# Side-chain swaps in a minibinder against a HicB family antitoxin

The target is the type II toxin-antitoxin system HicB family antitoxin of *Negativicoccus succinicivorans*.

Target sequence: MNKRYPAIFTKEGSGKYAVSFPDLDGCYTCGNSPNEAMENAAEASGLFLVSALEDGETVPEPSKLEDITCDENEIVAYVVADINDTQDLRNKT

Starting binder sequence: QFAPYFKPQIELLSALYKEMADNFELLKELVREFRQAVKNGEPFPAEKLLEFREKYRAKRAAQ

Structure prediction before any mutation:
Amino acid sequence: MNKRYPAIFTKEGSGKYAVSFPDLDGCYTCGNSPNEAMENAAEASGLFLVSALEDGETVPEPSKLEDITCDENEIVAYVVADINDTQDLRNKT
Amino acid sequence: QFAPYFKPQIELLSALYKEMADNFELLKELVREFRQAVKNGEPFPAEKLLEFREKYRAKRAAQ
């Protein structure tokens, strides 16, 4: 199952982007560009959800993008958590 | 949240996700450590980043 979670992309003074998920507390990553940060965010959130599901937890309900507030140096966007493509049990293997 | 106080540690975490991309079990264990720290109200488990990197590199060297 693929779920979309809002993520906060914070541009740092170095030009890198830090990524956090309001609904996935403890899930962080970063990237050297917006595209890299988005790719890393999809992978990190997928791993987070798989780890939680393996522990018998349910996935959190995603917040709505419009309900997330951010600062001037932040951008909020949906990230598709890549749970089906990052698992050990890839369908093609 | 963790991010404001450990930006270099988040960069190390991101690099570790890339380095360990072929070992999903180890990645899931690392993420579990972070989830557990949040649940316990504990600080960012920075020592785990170095511990898992060492574990991964040792396993890779044995291949």
């Amino acid at each position: 199952m693929n779920k979309r979670y809002p993520a906060i992309f914070t541009k740092e003074g170095s030009g890198k982007y830090a990524v956090s998920f309001p609904d996935l507390d403890g899930c962080y990553t970063c990237g050297n560009s917006p595209n890299e940060a988005m790719e890393n965010a999809a992978e990190a959130s997928g791993l987070f959800l798989v780890s939680a599901l393996e522990d018998g937890e349910t996935v959190p309900e995603p917040s709505k993008l419009e309900d997330i507030t951010c600062d001037e140096n932040e951008i909020v966007a949906y990230v598709v958590a890549d749970i089906n493509d990052t698992q050990d049990l890839r369908n093609k293997t | 949240q963790f991010a404001p106080y450990f930006k270099p540690q988040i960069e190390l975490l991101s690099a570790l996700y890339k380095e360990m991309a072929d070992n999903f079990e180890l990645l899931k264990e690392l993420v579990r450590e972070f989830r557990q720290a949040v649940k316990n109200g504990e600080p960012f488990p920075a020592e785990k980043l170095l511990e898992f990197r060492e574990k991964y590199r040792a396993k890779r060297a044995a291949q």

All structures and outcomes here are computed predictions rather than measurements, and real binding may differ.

## 1. A3→P + Q9→N

The first parent, meaning the best design so far, is the starting binder. Neither its A3, in helix 1, nor its Q9, in helix 2, keeps steady contact with the target. The mutant is predicted to bind about as well, and the parent is retained. P3 and N9 also stay clear of the target, which may be why two residues that are usually poor helix formers are tolerated.

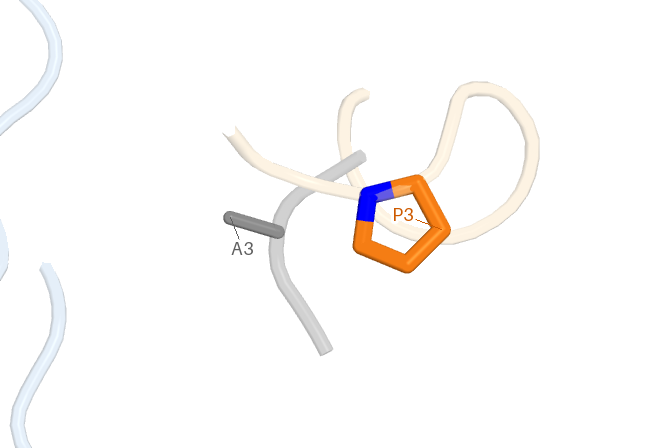
A3→P with the old binder laid onto the new pose, the old side chain gray and the new one orange; target residues, blue in close-ups, are too distant to be drawn here. Here and below, any dashes link polar atoms that lie close in one sampled model; the text follows the consensus of the predictions, so the two can differ.

## 2. K18→H + R35→F

Binder K18, in helix 2, forms a salt bridge with target E36. R35, in helix 3, lies against target F48, S51 and A52, hydrogen-bonds to S51 and pairs with the target's acidic D55 and E57.

By the model, this mutant is far less likely to bind, and it is discarded. It cannot be placed reliably on the target. Phenylalanine can supply neither the charge nor the hydrogen bonds of arginine, a plausible cause, although the swap at position 18 may contribute.

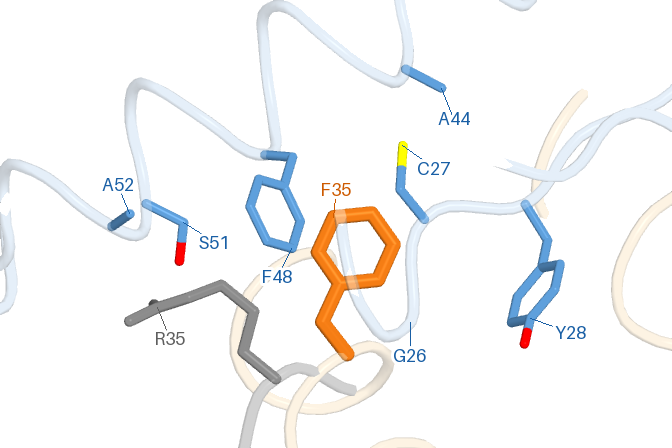
R35→F among target residues that include Y28, F48, S51 and A52.

## 3. I10→M + K28→R

I10, in binder helix 2, rests on the target strand formed by Y28, T29 and C30. K28, in helix 3, lies along target V50 and E54 and forms a salt bridge with the latter.

Together the swaps are predicted to destabilize the complex severely, so the parent stands. No dependable binding arrangement emerges. Since both swaps preserve chemical class, shape may be at issue: methionine lacks the branching of isoleucine, and arginine has a bulkier tip than lysine. Their effects cannot be separated.

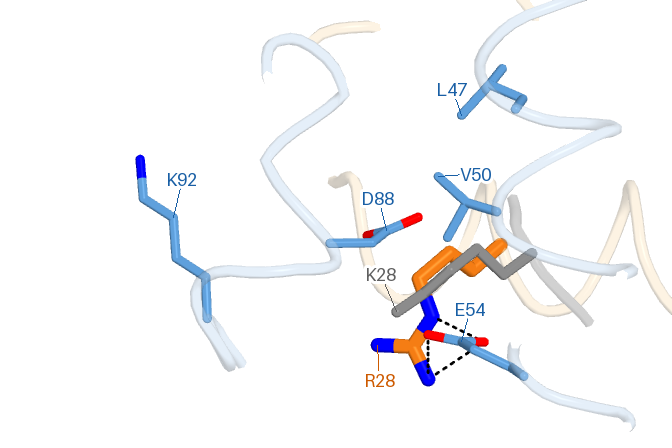
K28→R with target L47, V50, E54, D88 and K92.

## 4. S14→T + K39→Q

Binder S14, in helix 2, hydrogen-bonds to target T29 and the backbone of C30, while K39, in helix 3, pairs with target E57. The mutant is predicted to bind better and becomes the parent, carrying both swaps forward.

T14 keeps the hydrogen bonds and, with its extra methyl group, also packs against target N40. Q39 gives up the salt bridge to rest on target D25 and hydrogen-bond to its backbone. Elsewhere, binder K18 gains a hydrogen bond to target N40 and binder V38 meets target Y28, while binder R32 loses its salt bridge to target E54. A closer fit probably underlies the gain, but either swap could be responsible.

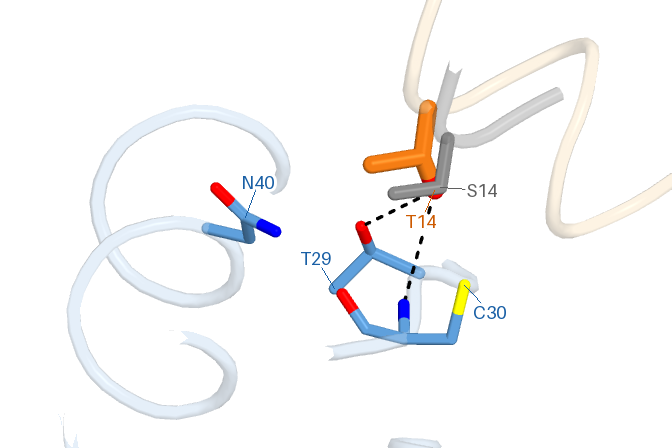
S14→T beside target T29, C30 and N40.

## 5. L27→K + V31→A

Both positions lie in binder helix 3 and face a target helix, where L27 touches L47 and V31 touches L47 and S51. The pair is predicted to stabilize the complex, and this mutant takes over as parent.

K27 still leans on target L47 and adds salt bridges to target E43 and D85. Lysine appears suited to a spot where a hydrophobic residue borders acidic ones, since it has a hydrocarbon stem and a charged tip. A31 also keeps contact with L47, and binder K28 and R32 now pack against target S51, suggesting that the smaller side chain lets the helices settle closer.

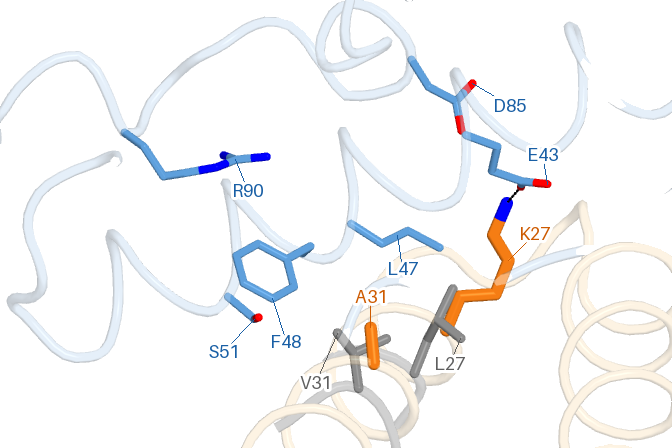
L27→K + V31→A with target E43, L47, F48, S51, D85 and R90.

## 6. K7→Y + K18→Q

In the new parent, the loop residue K7 has no lasting contact with the target, and K18 rests against target E36. Predicted binding is essentially unchanged, and neither swap is kept.

Y7 lies against target E12, A18 and C30, whereas Q18 only grazes target E36 and N40, and binder F24 loses target V50. Gains and losses may cancel, or all may be minor.

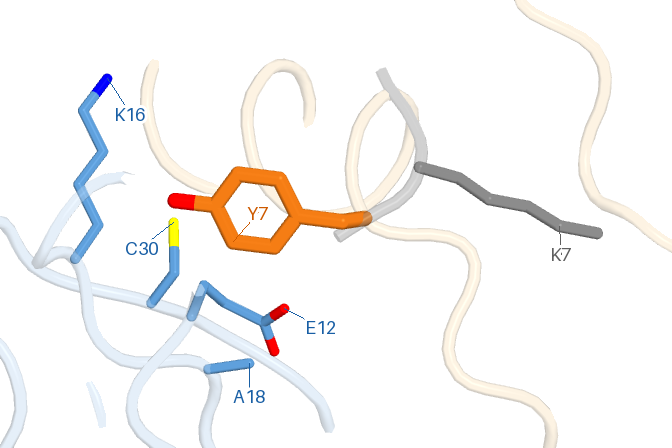
K7→Y near target E12, K16, A18 and C30.

## 7. F2→I + F6→L

Both phenylalanines belong to binder helix 1, where F2 brushes target E74 and F6 has no steady partner. The model finds the mutant about as likely to bind as the parent, which stays.

I2 packs against target A18, S20 and Y28, and L6 just reaches Y28. The added contact brings no evident benefit, so this helix seems peripheral to the interface.

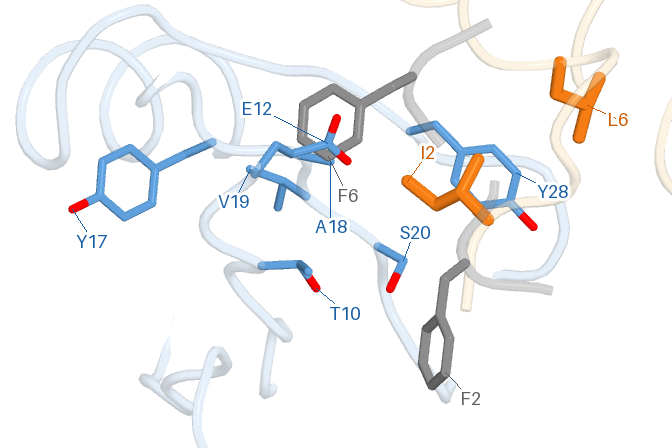
F2→I + F6→L with nearby target residues, including A18, S20 and Y28.

## 8. K7→Y + Q36→H

Binder K7 makes no steady contact, and Q36, in helix 3, hydrogen-bonds to target D55. The swaps leave the predicted stability of the complex much as it was and are not adopted.

Y7 again meets target E12, A18 and C30. H36 preserves the bond to D55, so either polar side chain appears able to fill this role.

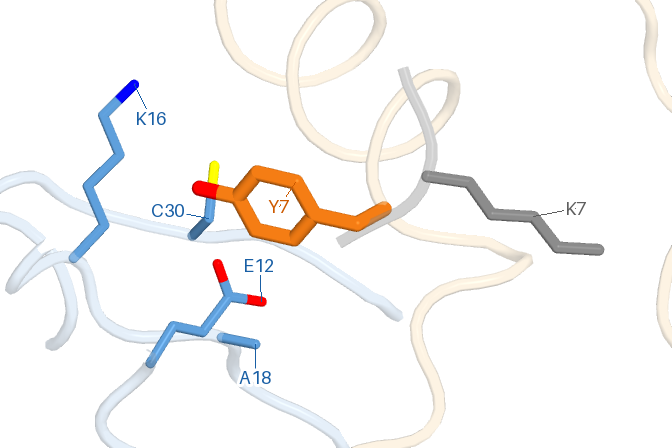
K7→Y in the mutant that also carries Q36→H, with target E12, K16, A18 and C30.

## 9. F2→I + K18→Q

This mutant replaces binder F2, in marginal contact with target E74, and K18, which lies against target E36. It is predicted to bind neither better nor worse, leaving the parent in place.

I2 now only skims target Y28, and Q18 makes slight contact with target E36 and N40. A positive charge at position 18 therefore seems dispensable in this parent.

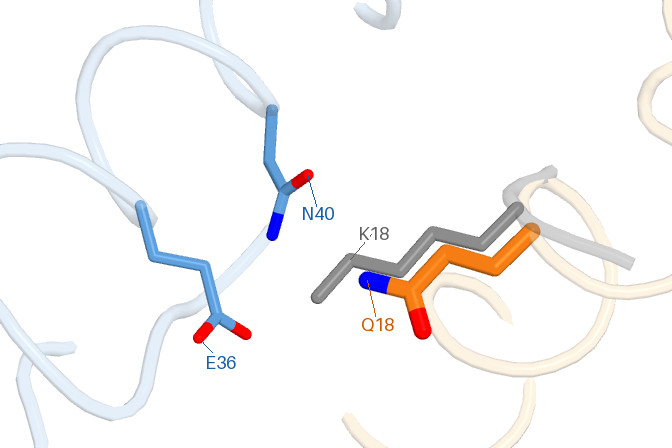
K18→Q beside target E36 and N40.

## 10. K7→Y + A46→E

Neither binder K7 nor A46, in helix 4, engages the target steadily. The modelled likelihood of binding is about level with that of the parent, which is kept.

E46 stays off the interface, and Y7 covers target E12, K16, A18 and C30. Tyrosine has now added packing alongside three different swaps without a predicted gain, which suggests that covering this patch is worth little.

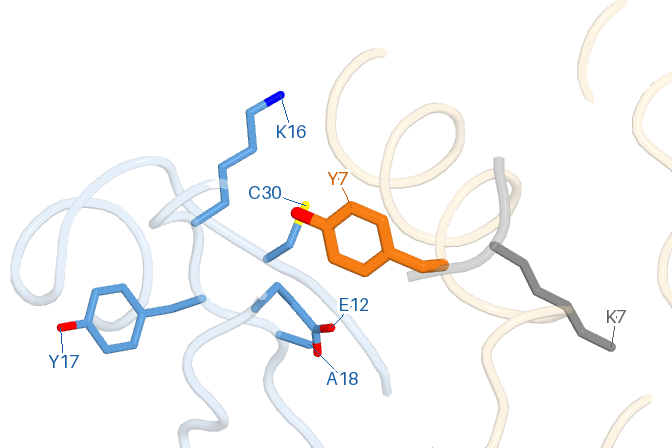
K7→Y with target E12, K16, Y17, A18 and C30.

## 11. F2→R + F24→H

Binder F2 lightly touches target E74, while F24, in helix 3, sits on the target's hydrophobic L47 and V50. No clear change in binding is predicted, and the swaps are set aside.

R2 grazes target D25 and Y28, H24 has only slight contact with target L47 and Q87, and binder K28 no longer meets target S51. The hydrophobic packing of F24 is apparently not essential.

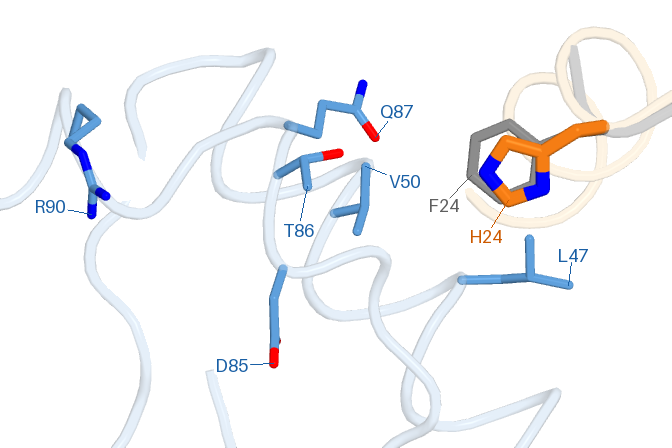
F24→H among target residues that include L47, V50 and Q87.

## 12. Y5→H + Y17→N

Y5, in binder helix 1, packs against target S20 and Y28, and Y17, in helix 2, against target A44 and L47. By the model, the mutant is roughly as likely to bind, so the parent remains.

H5 loses steady contact, and N17 scarcely reaches target E43 and L47. Binder T14, F24 and V38 also lose their packing with target N40, V50 and Y28, respectively. The contacts do not explain why these losses cost so little.

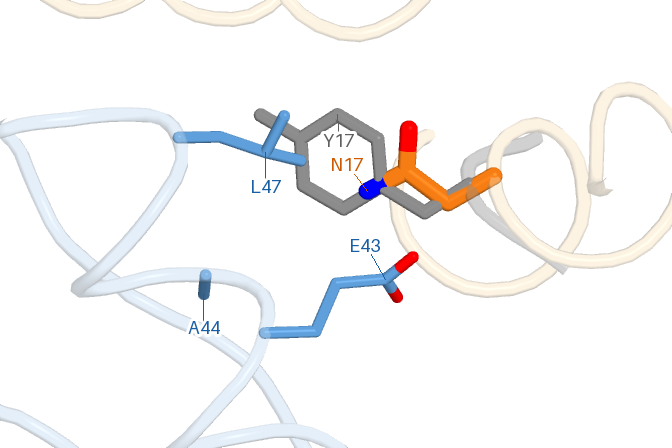
Y17→N near target E43, A44 and L47.

## 13. F34→L + R35→H

In binder helix 3, F34 brushes target G26 and Y28. Its neighbor R35 lies across target F48 and A52, hydrogen-bonds to S51 and forms salt bridges with D55 and E57. The mutant is predicted to bind far worse and is dropped.

L34 packs more fully against G26 and Y28. H35 keeps F48 and bonds to the backbone of target D25, but the salt bridges and the bonds to S51 are gone. Binder Q39 loses its own bond to D25, and binder Y17 and V38 part from target A44 and Y28. Histidine is probably too short and too weakly charged to replace arginine, though L34 may share the blame.

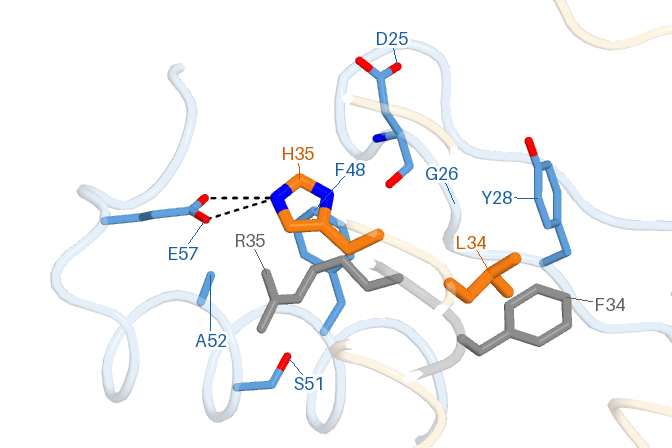
F34→L + R35→H with target D25, G26, Y28, F48, S51, A52 and E57.

## 14. F6→H + R35→S

Binder F6 has no steady contact, whereas R35 engages target F48, S51, A52, D55 and E57. These swaps are predicted to destabilize the complex greatly, and the parent is unchanged.

The model finds no trustworthy placement for the mutant. Serine has neither the reach nor the charge of arginine. Every mutant lacking R35 fares far worse, whatever its second swap, which points to this residue as an anchor even though it is never changed alone.

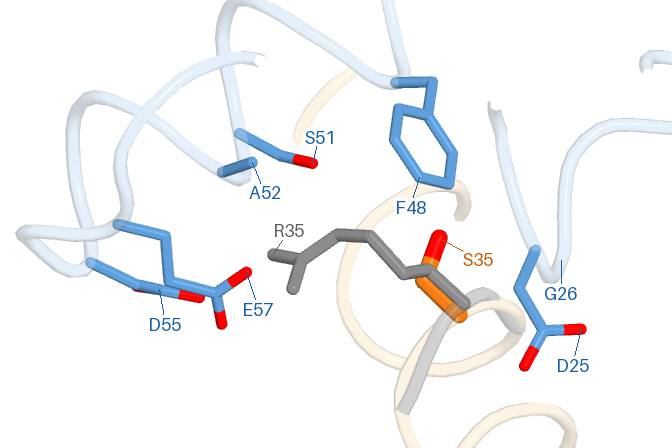
R35→S, with the mutant laid onto the parent's pose, near target residues that include F48, S51, D55 and E57.

## 15. K18→M + K28→E

Binder K18 rests on target E36. K28 runs along target V50, S51 and E54 and pairs with the E54 carboxylate. Binding is much less likely by the model, and neither swap goes forward.

The mutant's position on the target is too uncertain to assign contacts. Because glutamine is tolerated at position 18, suspicion falls mainly on E28, which would face a like charge in E54. Charge may not be the whole explanation, since the mutant with I10→M + K28→R keeps it and also fares badly.

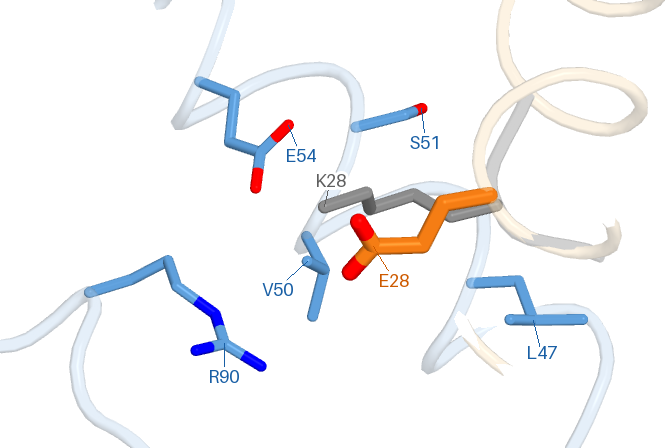
K28→E, with the mutant laid onto the parent's pose, beside target L47, V50, S51, E54 and R90.

## 16. F6→L + A31→V

Binder F6 lacks a steady partner, and A31, which here reverts to the starting valine, touches target L47. This mutant is predicted to bind worse, so the parent keeps its alanine.

L6 makes no lasting contact. V31 touches target F48 as well as L47, but binder K28 and R32 lose the packing against target S51 that they gained in mutant 5. As F6→L is tolerated in mutant 7, valine is the likelier cause, perhaps because its branched side chain holds the helices apart.

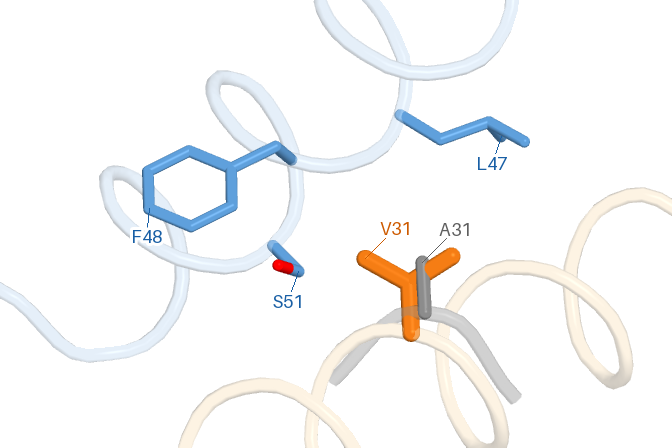
A31→V with target L47, F48 and S51.

## 17. Y5→H + F24→L

Binder Y5 lies on target S20 and Y28, and F24 on target L47 and V50. The complex is predicted to be about as stable as before, and the parent is retained.

H5 again has no steady contact, L24 only skims target L47, T86 and L89, and binder K28 loses target S51. In agreement with mutants 11 and 12, neither original side chain seems to be required.

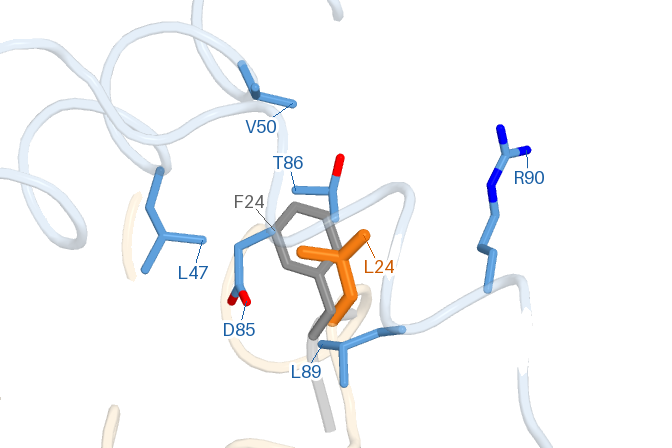
F24→L among target residues that include L47, V50, T86 and L89.

## The best design and what the target favors

The best design is mutant 5, which carries S14→T + L27→K + V31→A + K39→Q. It is predicted to bind far better than the starting binder, and its interface is modelled with confidence.

Final binder sequence: QFAPYFKPQIELLTALYKEMADNFELKKELAREFRQAVQNGEPFPAEKLLEFREKYRAKRAAQ

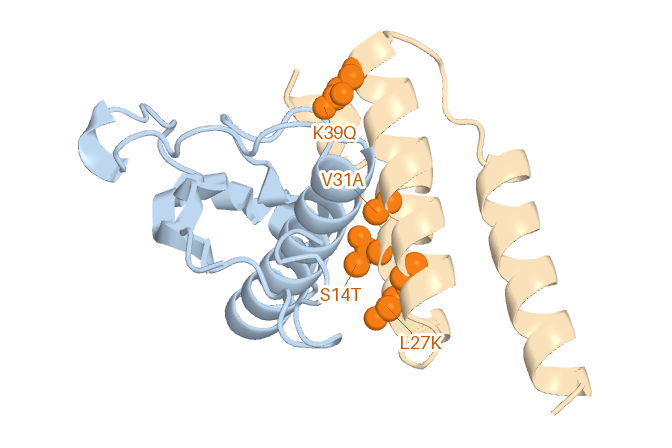
The whole final complex, with the target pale blue, the binder pale orange and the side chains that differ from the start as orange spheres.

The predictions favor a binder whose helix 3 offers long, positively charged side chains that cross the target's hydrophobic L47, F48 and V50 to reach the surrounding acidic residues. Arginine at binder position 35, paired with target D55 and E57, has the strongest support. Next come lysine at 28, facing target E54, and lysine at 27, facing target E43 and D85. Among these long residues, position 31 appears to need a small one such as alanine.

Binder helix 2 holds the target strand from Y28 to C30 through the branched, hydrophobic I10 and the hydrogen-bonding T14. That threonine is favored jointly with glutamine at 39, which bonds to the backbone of target D25. Binder E11 pairs with target K16, and binder R32 with target E54 and D55, but neither is tested by a swap.

The predictions argue against replacing R35, placing an acid at 28, enlarging A31, or making the seemingly conservative swaps at 10 and 28 together, although each of these lessons rests on paired swaps. They show little reward for extra packing at binder positions 2 and 7, and little penalty for losing it at 5, 17 and 24.